# Editing a minibinder against a trehalase from Okeania

The target is an alpha,alpha-trehalase, possibly a single domain of it, from an unclassified Okeania. Trehalases split the sugar trehalose into glucose.

Target sequence: MACCESGWDHSTRCDDLWLDHIPVDLNSILYIRELDIAKAKKILGQNDSVAEWEERAKKRKELINKYLWDSDRQFFFDYNYQKKRRNPHLSLAGFFPLWAGLMEKDQAEKMVRKWLPVFEHQGGLVTSLQEVSGRQWAFPNGWAPLQWIVVEGLKKYGYDDDAMRIRQKWCQNCFTVYDQGISIKNQDGTETKEHSLWEKYNVVNVGEIAGDGCYGPSVNGFGWTNAIFKVFAEHLKFDNL

The site is mostly helical, with a few loop residues, and mixes tryptophans and aliphatic side chains with charged groups. The binder has 65 residues and three helices.

Starting binder: RELSASEQFEKFMEIIRSVLREHGFDPDSDDFPLSDDDLIRLFIIYFYVGLDDEELLLIIVALRS

Folding the sequences together gives this model.
């Protein structure tokens, strides 16, 4: 996950990312940051640096599309600099450019039409299409922040019905698991049934145990899950009015 | 000691409030500047790349407009 890459600042360190690894999710976030800084400096009247930040964002968008977009597959991948080619791992990281707004309209339509149905299941979107044993975020699991990322990207490009459908699936999944409860084995060997919001969910078969056999405790991931469930539920309520 | 997810979110919110106060804003006003979606967006950026106080303020300014 990109958390090992956290701590980057707006220094020239970000300009060197392509030398080591070129992850599509991190670069999409850096693009958003560059646009936000440029917009803020324009609002604050600091016009001397606006062009610099706009040029950084423009260059990053160009490099993301040049190196990370696969036109045959109509999807974004990370770039493996040692192998000098894209890593063919299919994950929701490839939807970060949609959320960042760095795709052309026709490009976004082709990617969404081809790939959204592939990631979309009964309980939301799978994080990855690969079934890698022992990986926390492998198929068939979903993670709340990635639901939000894709939903916001869909909204940005005008796919409101798709965004609504995914919110409904994710919230229904979370509610079903909450209502059902998850059996937790305590250190003393007893079992407790816990009714909570969880870090990850099986999105393929709602109610089944996640692919690695364990739901994480609600506390470790639950700032994310609680916040996104609340926001999705509010959007569902508002739009139904 | 480990911080719960709720404690981590509250620490993040205190950083935002502190930045606002330092720059002459009142984070306790009825006009708190960020929606829940804005806060999620900002937290994702912060989680991935980290942000210093100046960057936080700049992004908050961009989100308010």
């Amino acid at each position: 996950m990109a958390c090992c890459e956290s701590g980057w600042d707006h220094s020239t360190r970000c300009d060197d990312l392509w030398l080591d690894h070129i992850p599509v999710d991190l670069n999409s976030i850096l693009y958003i940051r560059e646009l936000d800084i440029a917009k803020a400096k324009k609002i604050l009247g600091q016009n001397d640096s606006v062009a610099e930040w706009e040029e950084r964002a423009k260059k990053r968008k160009e490099l993301i599309n040049k190196y990370l977009w696969d036109s045959d597959r109509q999807f974004f991948f990370d770039y493996n600099y040692q192998k000098k080619r894209r890593n063919p791992h299919l994950s929701l990281a490839g939807f970060f450019p949609l959320w960042a707004g760095l795709m052309e309209k026709d490009q976004a339509e082709k990617m969404v039409r081809k790939w959204l149905p592939v990631f979309e299941h009964q309980g939301g979107l799978v994080t990855s299409l690969q079934e890698v044993s022992g990986r926390q975020w492998a198929f068939p699991n979903g993670w709340a922040p990635l639901q939000w990322i894709v939903v916001e990207g869909l909204k940005k490009y005008g796919y409101d019905d798709d965004a609504m459908r995914i919110r409904q699936k994710w919230c229904q999944n979370c509610f079903t698991v909450y209502d059902q409860g998850i059996s937790i084995k305590n250190q003393d060997g007893t079992e407790t049934k816990e009714h909570s919001l969880w870090e990850k969910y099986n999105v393929v078969n709602v109610g089944e145990i996640a692919g690695d056999g364990c739901y994480g405790p609600s506390v470790n991931g639950f700032g994310w899950t609680n916040a996104i469930f609340k926001v999705f539920a509010e959007h569902l309520k508002f739009d139904n009015l | 000691r480990e911080l719960s997810a709720s404690e981590q979110f509250e620490k993040f919110m205190e950083i935002i409030r502190s930045v606002l106060r330092e720059h002459g804003f009142d984070p306790d006003s009825d006009d708190f500047p960020l929606s829940d979606d804005d806060l999620i967006r900002l937290f994702i950026i912060y989680f991935y790349v980290g942000l210093d106080d100046e960057e936080l303020l700049l992004i908050i300014v961009a989100l308010r407009s």

All structures and binding outcomes here come from computation, and none has been measured experimentally. Each variant edits the running best, and its edits are carried forward only where stated. Edited residues always belong to the binder.

## 1. S35->T + I59->M

Loop residue S35 has no stable target contact, while I59 in helix 3 rests against target D36. What does S35->T + I59->M do?

Prediction: The pair is harmless by the score. T35 stays out of contact and M59 still meets target D36, so the interface probably changes little.

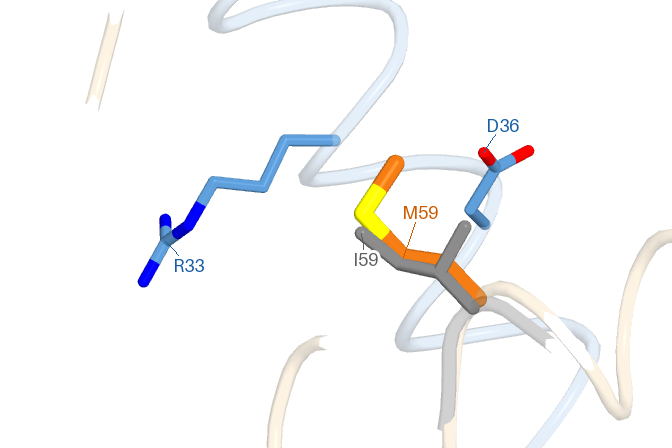
I59->M beside target R33 and D36, with the old side chain gray, the new one orange and target residues blue. The close-ups each come from a single predicted structure, whose polar contacts are dashed; some don't hold up in repeat predictions, and the text doesn't count them.

## 2. V49->T + I59->M

V49 in helix 2 touches target L30, and I59 touches target D36. How does V49->T + I59->M fare?

Prediction: Computed binding is about the same. The more polar T49 only grazes target L26, I29 and L30, suggesting a peripheral position, and M59 keeps the contact I59 made.

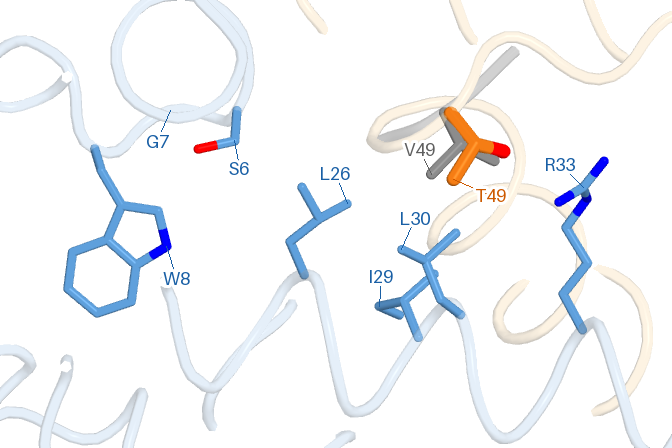
V49->T near target L26, I29 and L30.

## 3. F47->R + V61->I

F47 in helix 2 lies against target W224, and V61 in helix 3 against target A40, I43 and L44. What follows from F47->R + V61->I?

Prediction: This variant is predicted to bind more tightly and becomes the running best. R47 only brushes target G7 and W224, while binder F9 now reaches that tryptophan. The larger I61 keeps the same hydrophobic partners and may fit them more fully, but neither edit can be credited alone.

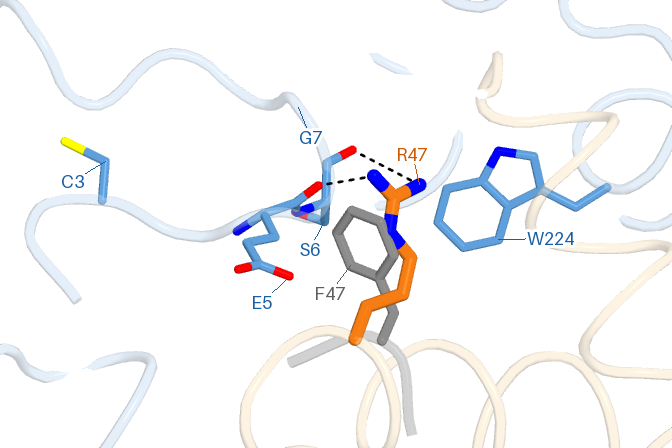
F47->R near target G7 and W224.

## 4. R47->Y + A62->E

R47 skims target G7 and W224. A62 in helix 3 sits against target D36 and K39, with a backbone hydrogen bond to the latter. What about R47->Y + A62->E?

Prediction: The edits are predicted to impair binding. Y47 reaches target W8, and E62 forms a salt bridge with target K39 but also approaches target D36. That repulsion may contribute, as may the lost hydrogen bond from binder Y48 to target D25.

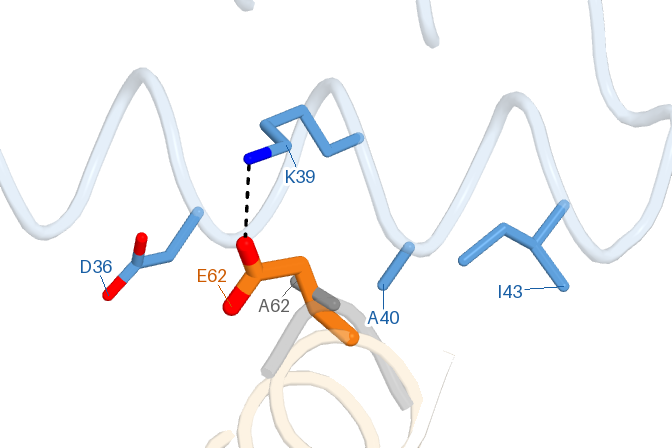
A62->E among target D36, K39 and A40.

## 5. I59->L + S65->H

I59 touches target D36, while the terminal S65 hydrogen-bonds to target K39 and touches target I43. Does I59->L + S65->H matter?

Prediction: The score hardly moves. Both side chains keep their packing, and the hydrogen bond that H65 gives up appears dispensable.

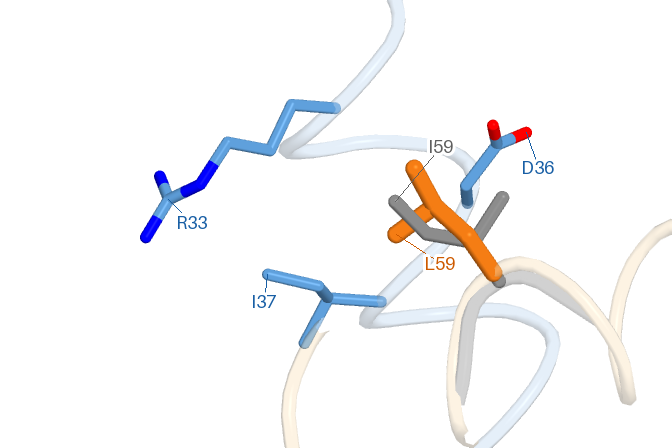
I59->L beside target R33, D36 and I37.

## 6. D37->N + D52->T

D37 in helix 2 hydrogen-bonds to target W148 and H235, close to the like-charged target E152. Loop residue D52 has no lasting contact. What comes of D37->N + D52->T?

Prediction: The variant is level with the running best by the score. N37 bonds to target W148 and E152 but loses target H235, plausibly an even trade. T52 remains uninvolved.

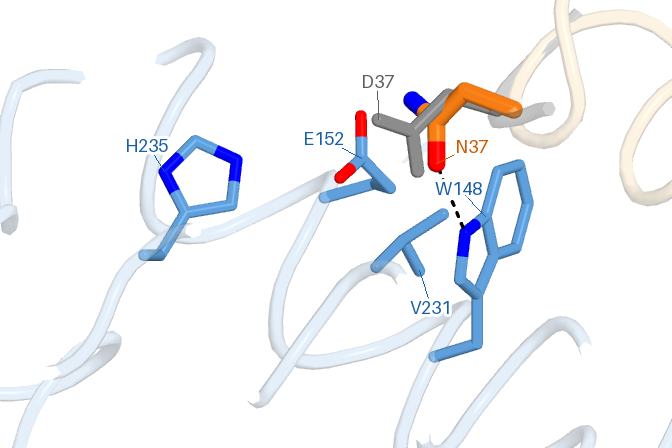
D37->N among target W148, E152 and H235.

## 7. I44->Y + S65->A

I44 in helix 2 nestles among target W99, W148, I149 and W224, and S65 meets target K39 and I43. How does I44->Y + S65->A compare?

Prediction: The edits are predicted to be harmless. Y44 exchanges target W99 for target F96 and P145, hydrogen-bonding to the proline's backbone. This may offset the hydrogen bonds lost at binder positions 48 and 65.

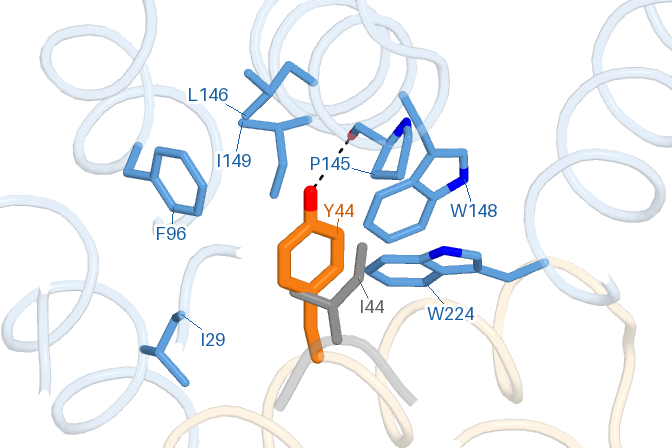
I44->Y among target F96, P145, W148, I149 and W224.

## 8. M13->K + I59->M

M13 in helix 1 makes no persistent target contact, and I59 touches target D36. What happens with M13->K + I59->M?

Prediction: The pair is predicted to improve binding, and both edits enter the running best. M59 spans target R33 and D36, binder F9 gains target A227, and K13 has no stable partner. Since I59->M brought no gain in variants 1 and 2, K13 may act indirectly, but the contacts do not settle the cause.

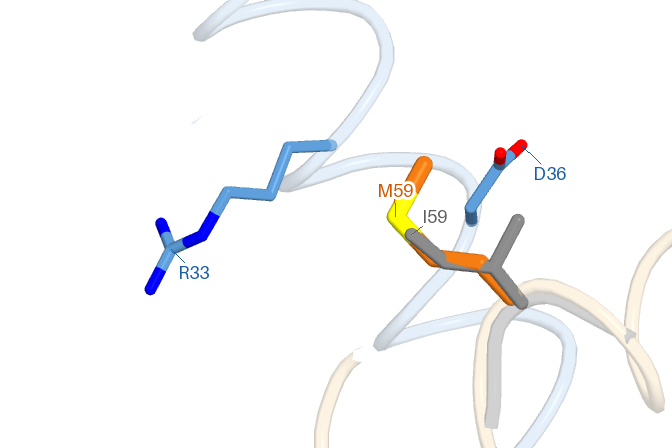
I59->M beside target R33 and D36.

## 9. S6->D + V49->T

Binder S6 in helix 1 lightly touches target residues F222 to T225, and V49 now only skims target L26, I29, L30 and R33. What does S6->D + V49->T bring?

Prediction: Modelled binding stays about the same. D6 hydrogen-bonds to the backbone of target W224 and T225, a gain perhaps cancelled by the nearby negative charge of target E199. T49 stays marginal.

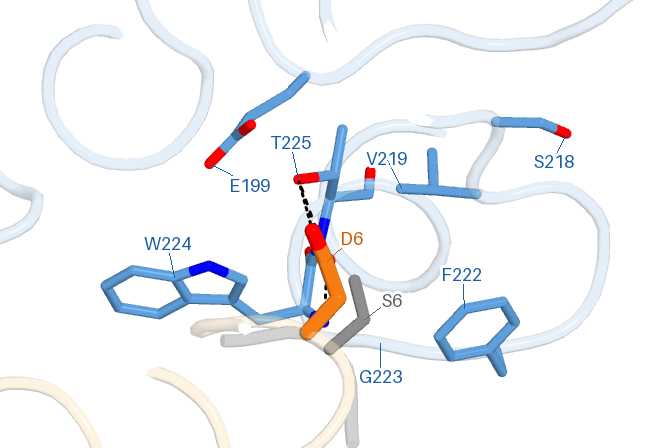
S6->D near target E199, W224 and T225.

## 10. D37->N + V49->I

D37 bonds to target W148 and H235, while V49 grazes the patch around target L30. Where does D37->N + V49->I land?

Prediction: It roughly ties with the running best by the score. I49 settles against target I29, L30 and R33, while N37 retains only target W148, so gains and losses may balance.

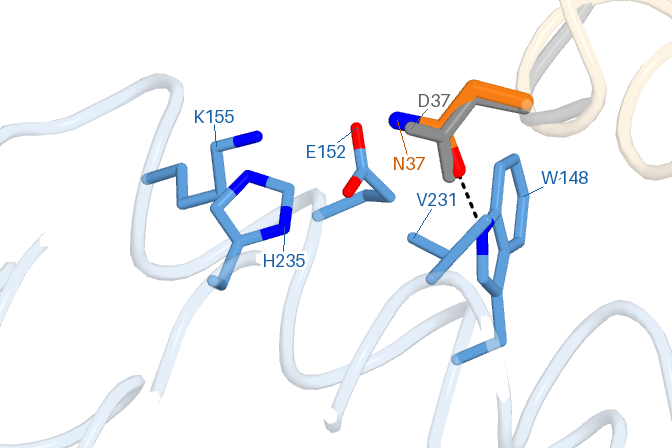
D37->N near target W148, E152, V231 and H235.

## 11. R41->M + I44->M

R41 in helix 2 forms a salt bridge with target D36 and leans on target W148. I44 contacts target W99, W148, I149 and W224. What is the effect of R41->M + I44->M?

Prediction: The variant is inferior by the score. M41 touches target W99 and W148 but cannot form the salt bridge, and M44 leaves both those tryptophans for target P145. Either loss could be responsible.

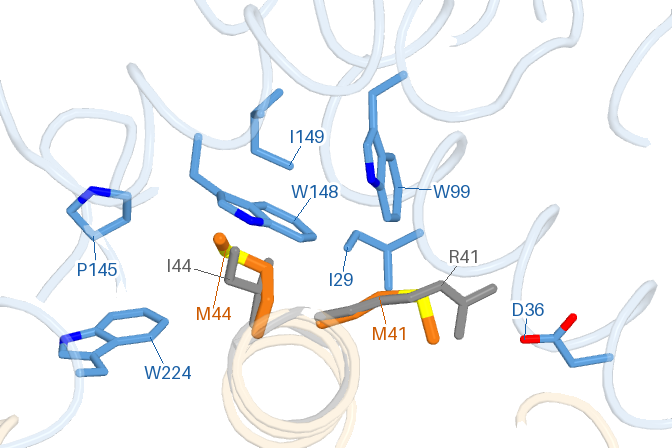
R41->M + I44->M among target D36, W99, P145 and W148.

## 12. S6->E + R47->E

Binder S6 and R47 both make only glancing contacts around target W224. How does S6->E + R47->E turn out?

Prediction: Little change in binding is expected. E6 just reaches target N226, and E47 lies against target W224. The tolerated charge reversal suggests that position 47 need not be positive.

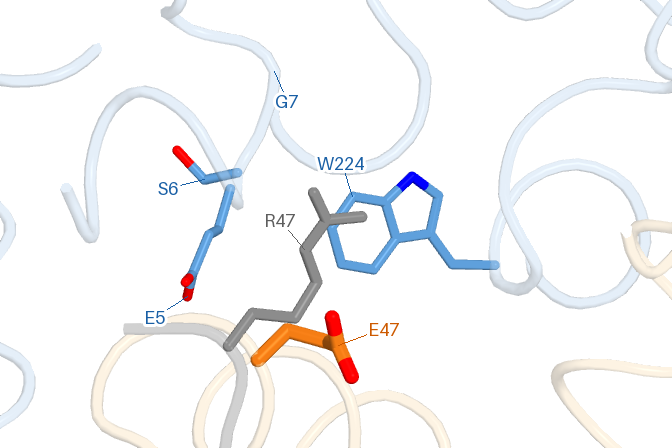
R47->E near target S6, G7 and W224.

## 13. R41->I + A62->V

R41 pairs with target D36 and touches target W148, and A62 lies against target D36 and K39. What results from R41->I + A62->V?

Prediction: This variant is predicted to bind far more weakly. I41 contacts target W99 and W148 without the salt bridge. V62 touches target K39 and A40 but loses the backbone hydrogen bond. Both positions let go of target D36, and the branched valine may fit poorly where alanine sat.

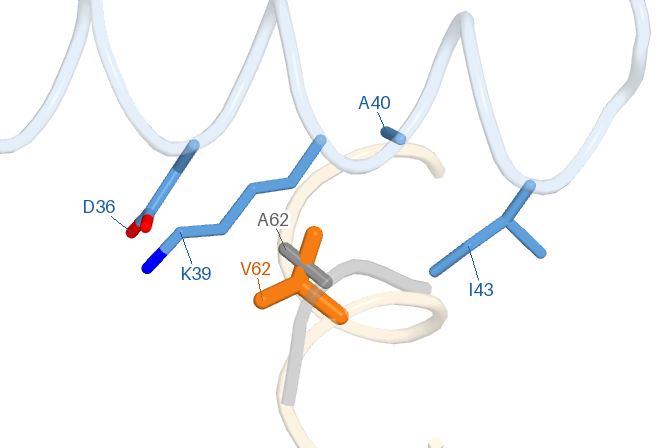
A62->V among target D36, K39 and A40.

## 14. I40->P + E55->D

I40 in helix 2 contacts target W148, A227, I228 and V231, and E55 in helix 3 forms a salt bridge with target R33. What does I40->P + E55->D do?

Prediction: The pair is predicted to be harmful. D55 preserves the bridge, whereas P40 keeps only target W148 and I228. Proline is the likelier cause, since it covers less surface and tends to disrupt helices.

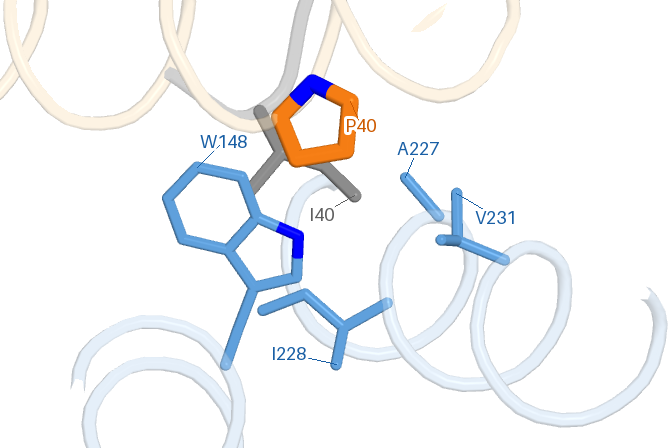
I40->P among target W148, A227, I228 and V231.

## 15. F9->L + E55->D

F9 in helix 1 covers target G223, W224 and A227, and E55 pairs with target R33. How does F9->L + E55->D fare?

Prediction: Computed binding holds roughly steady. D55 keeps the salt bridge. The smaller L9 makes only faint contact, but binder Q8 gains a hydrogen bond to the backbone of target G223, which may compensate.

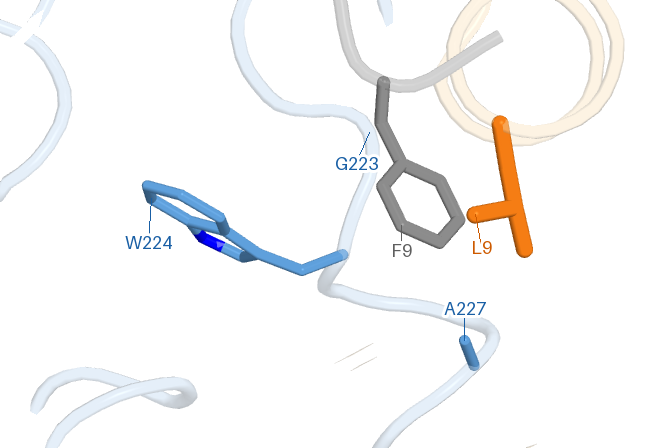
F9->L beside target G223, W224 and A227.

## 16. F43->Y + L58->F

F43 in helix 2 rests on target W224, and L58 in helix 3 on target I37 and A40. Does F43->Y + L58->F make a difference?

Prediction: The change is neutral by the score. Y43 preserves the aromatic contact, and F58 adds target K41 and L44. The contacts do not explain why this wider reach brings no gain.

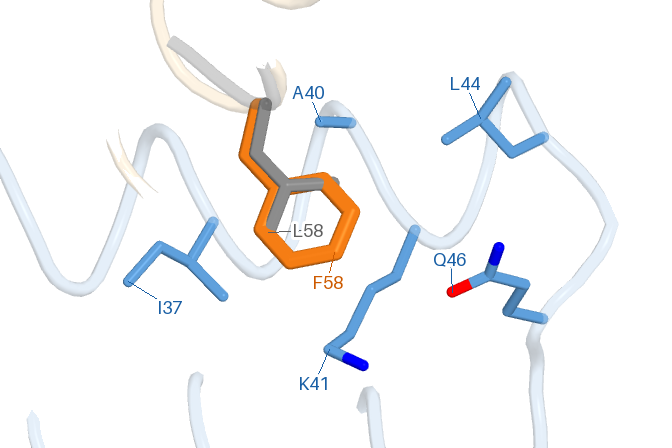
L58->F against target I37, A40, K41 and L44.

## 17. I44->L + M59->R

I44 sits among target W99, W148, I149 and W224, and M59 lies across target R33 and D36. What follows from I44->L + M59->R?

Prediction: Binding is predicted to weaken. L44 loses target W148, while R59 forms a salt bridge with target D36 but nears the positive target R33. Altered shape, repulsion or both may be at work.

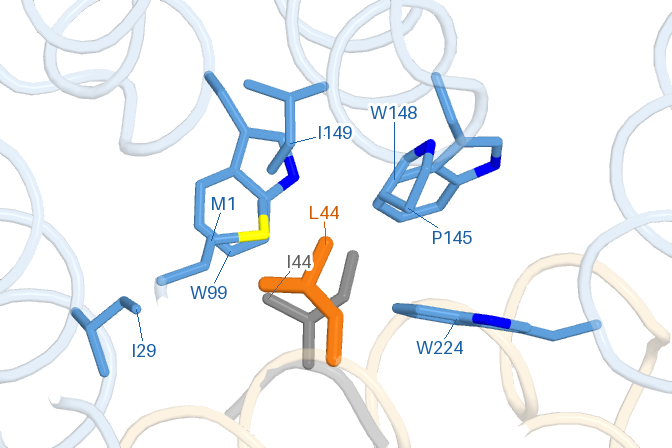
I44->L among target W99, W148, I149 and W224.

## 18. I44->M + L58->V

I44 occupies the same tryptophan-rich pocket, and L58 touches target I37 and A40. What comes of I44->M + L58->V?

Prediction: These edits are predicted to impair binding. V58 keeps both partners, while M44 again trades target W99 and W148 for target P145. This points toward position 44 without isolating it.

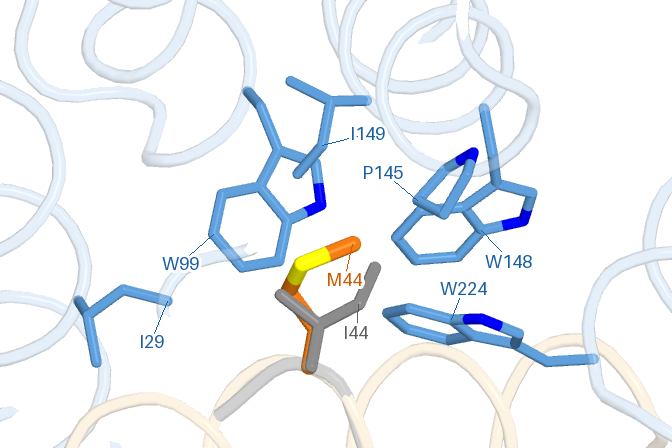
I44->M among target W99, P145, W148 and W224.

## What this target wants from a binder

The best design overall is variant 8, which carries M13->K + F47->R + I59->M + V61->I. It is superior to the start by the score, and its interface is modelled with confidence.

Final binder: RELSASEQFEKFKEIIRSVLREHGFDPDSDDFPLSDDDLIRLFIIYRYVGLDDEELLLMIIALRS

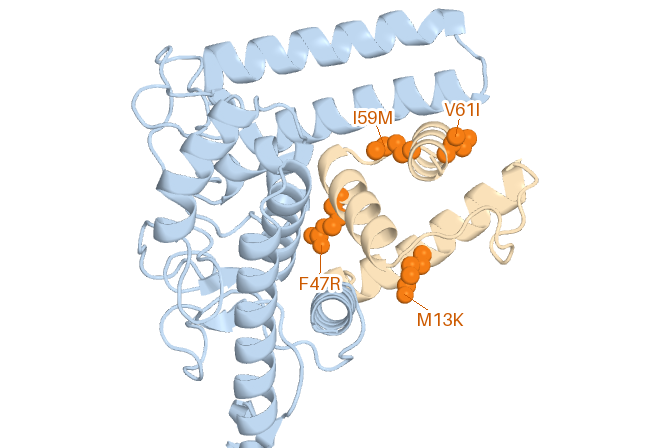
The final complex, with the target pale blue, the binder pale orange and side chains that differ from the start as orange spheres.

Because the edits came in pairs, preferences at single positions are inferences. In binder helix 2, the predictions favor a hydrophobic face against target W148 and W224, built from I40, an aromatic ring at 43 and I44. Tyrosine at 44 keeps target W148 and is tolerated, whereas methionine and leucine lose it and appear only in variants predicted to bind more weakly. Beside this face, the favored design keeps the R41 salt bridge to target D36 and the hydrogen bonds from the unedited Y48 to target W8 and D25.

In binder helix 3, the predictions favor an acid at 55 for target R33, hydrophobic side chains at 58, 59 and 61, and a small alanine at 62. Binder positions 6, 37, 49 and 65 appear more forgiving. The changes to avoid, by these predictions, are proline at 40, a hydrophobic replacement for R41, methionine or leucine at 44, a larger residue at 62 and possibly arginine at 59.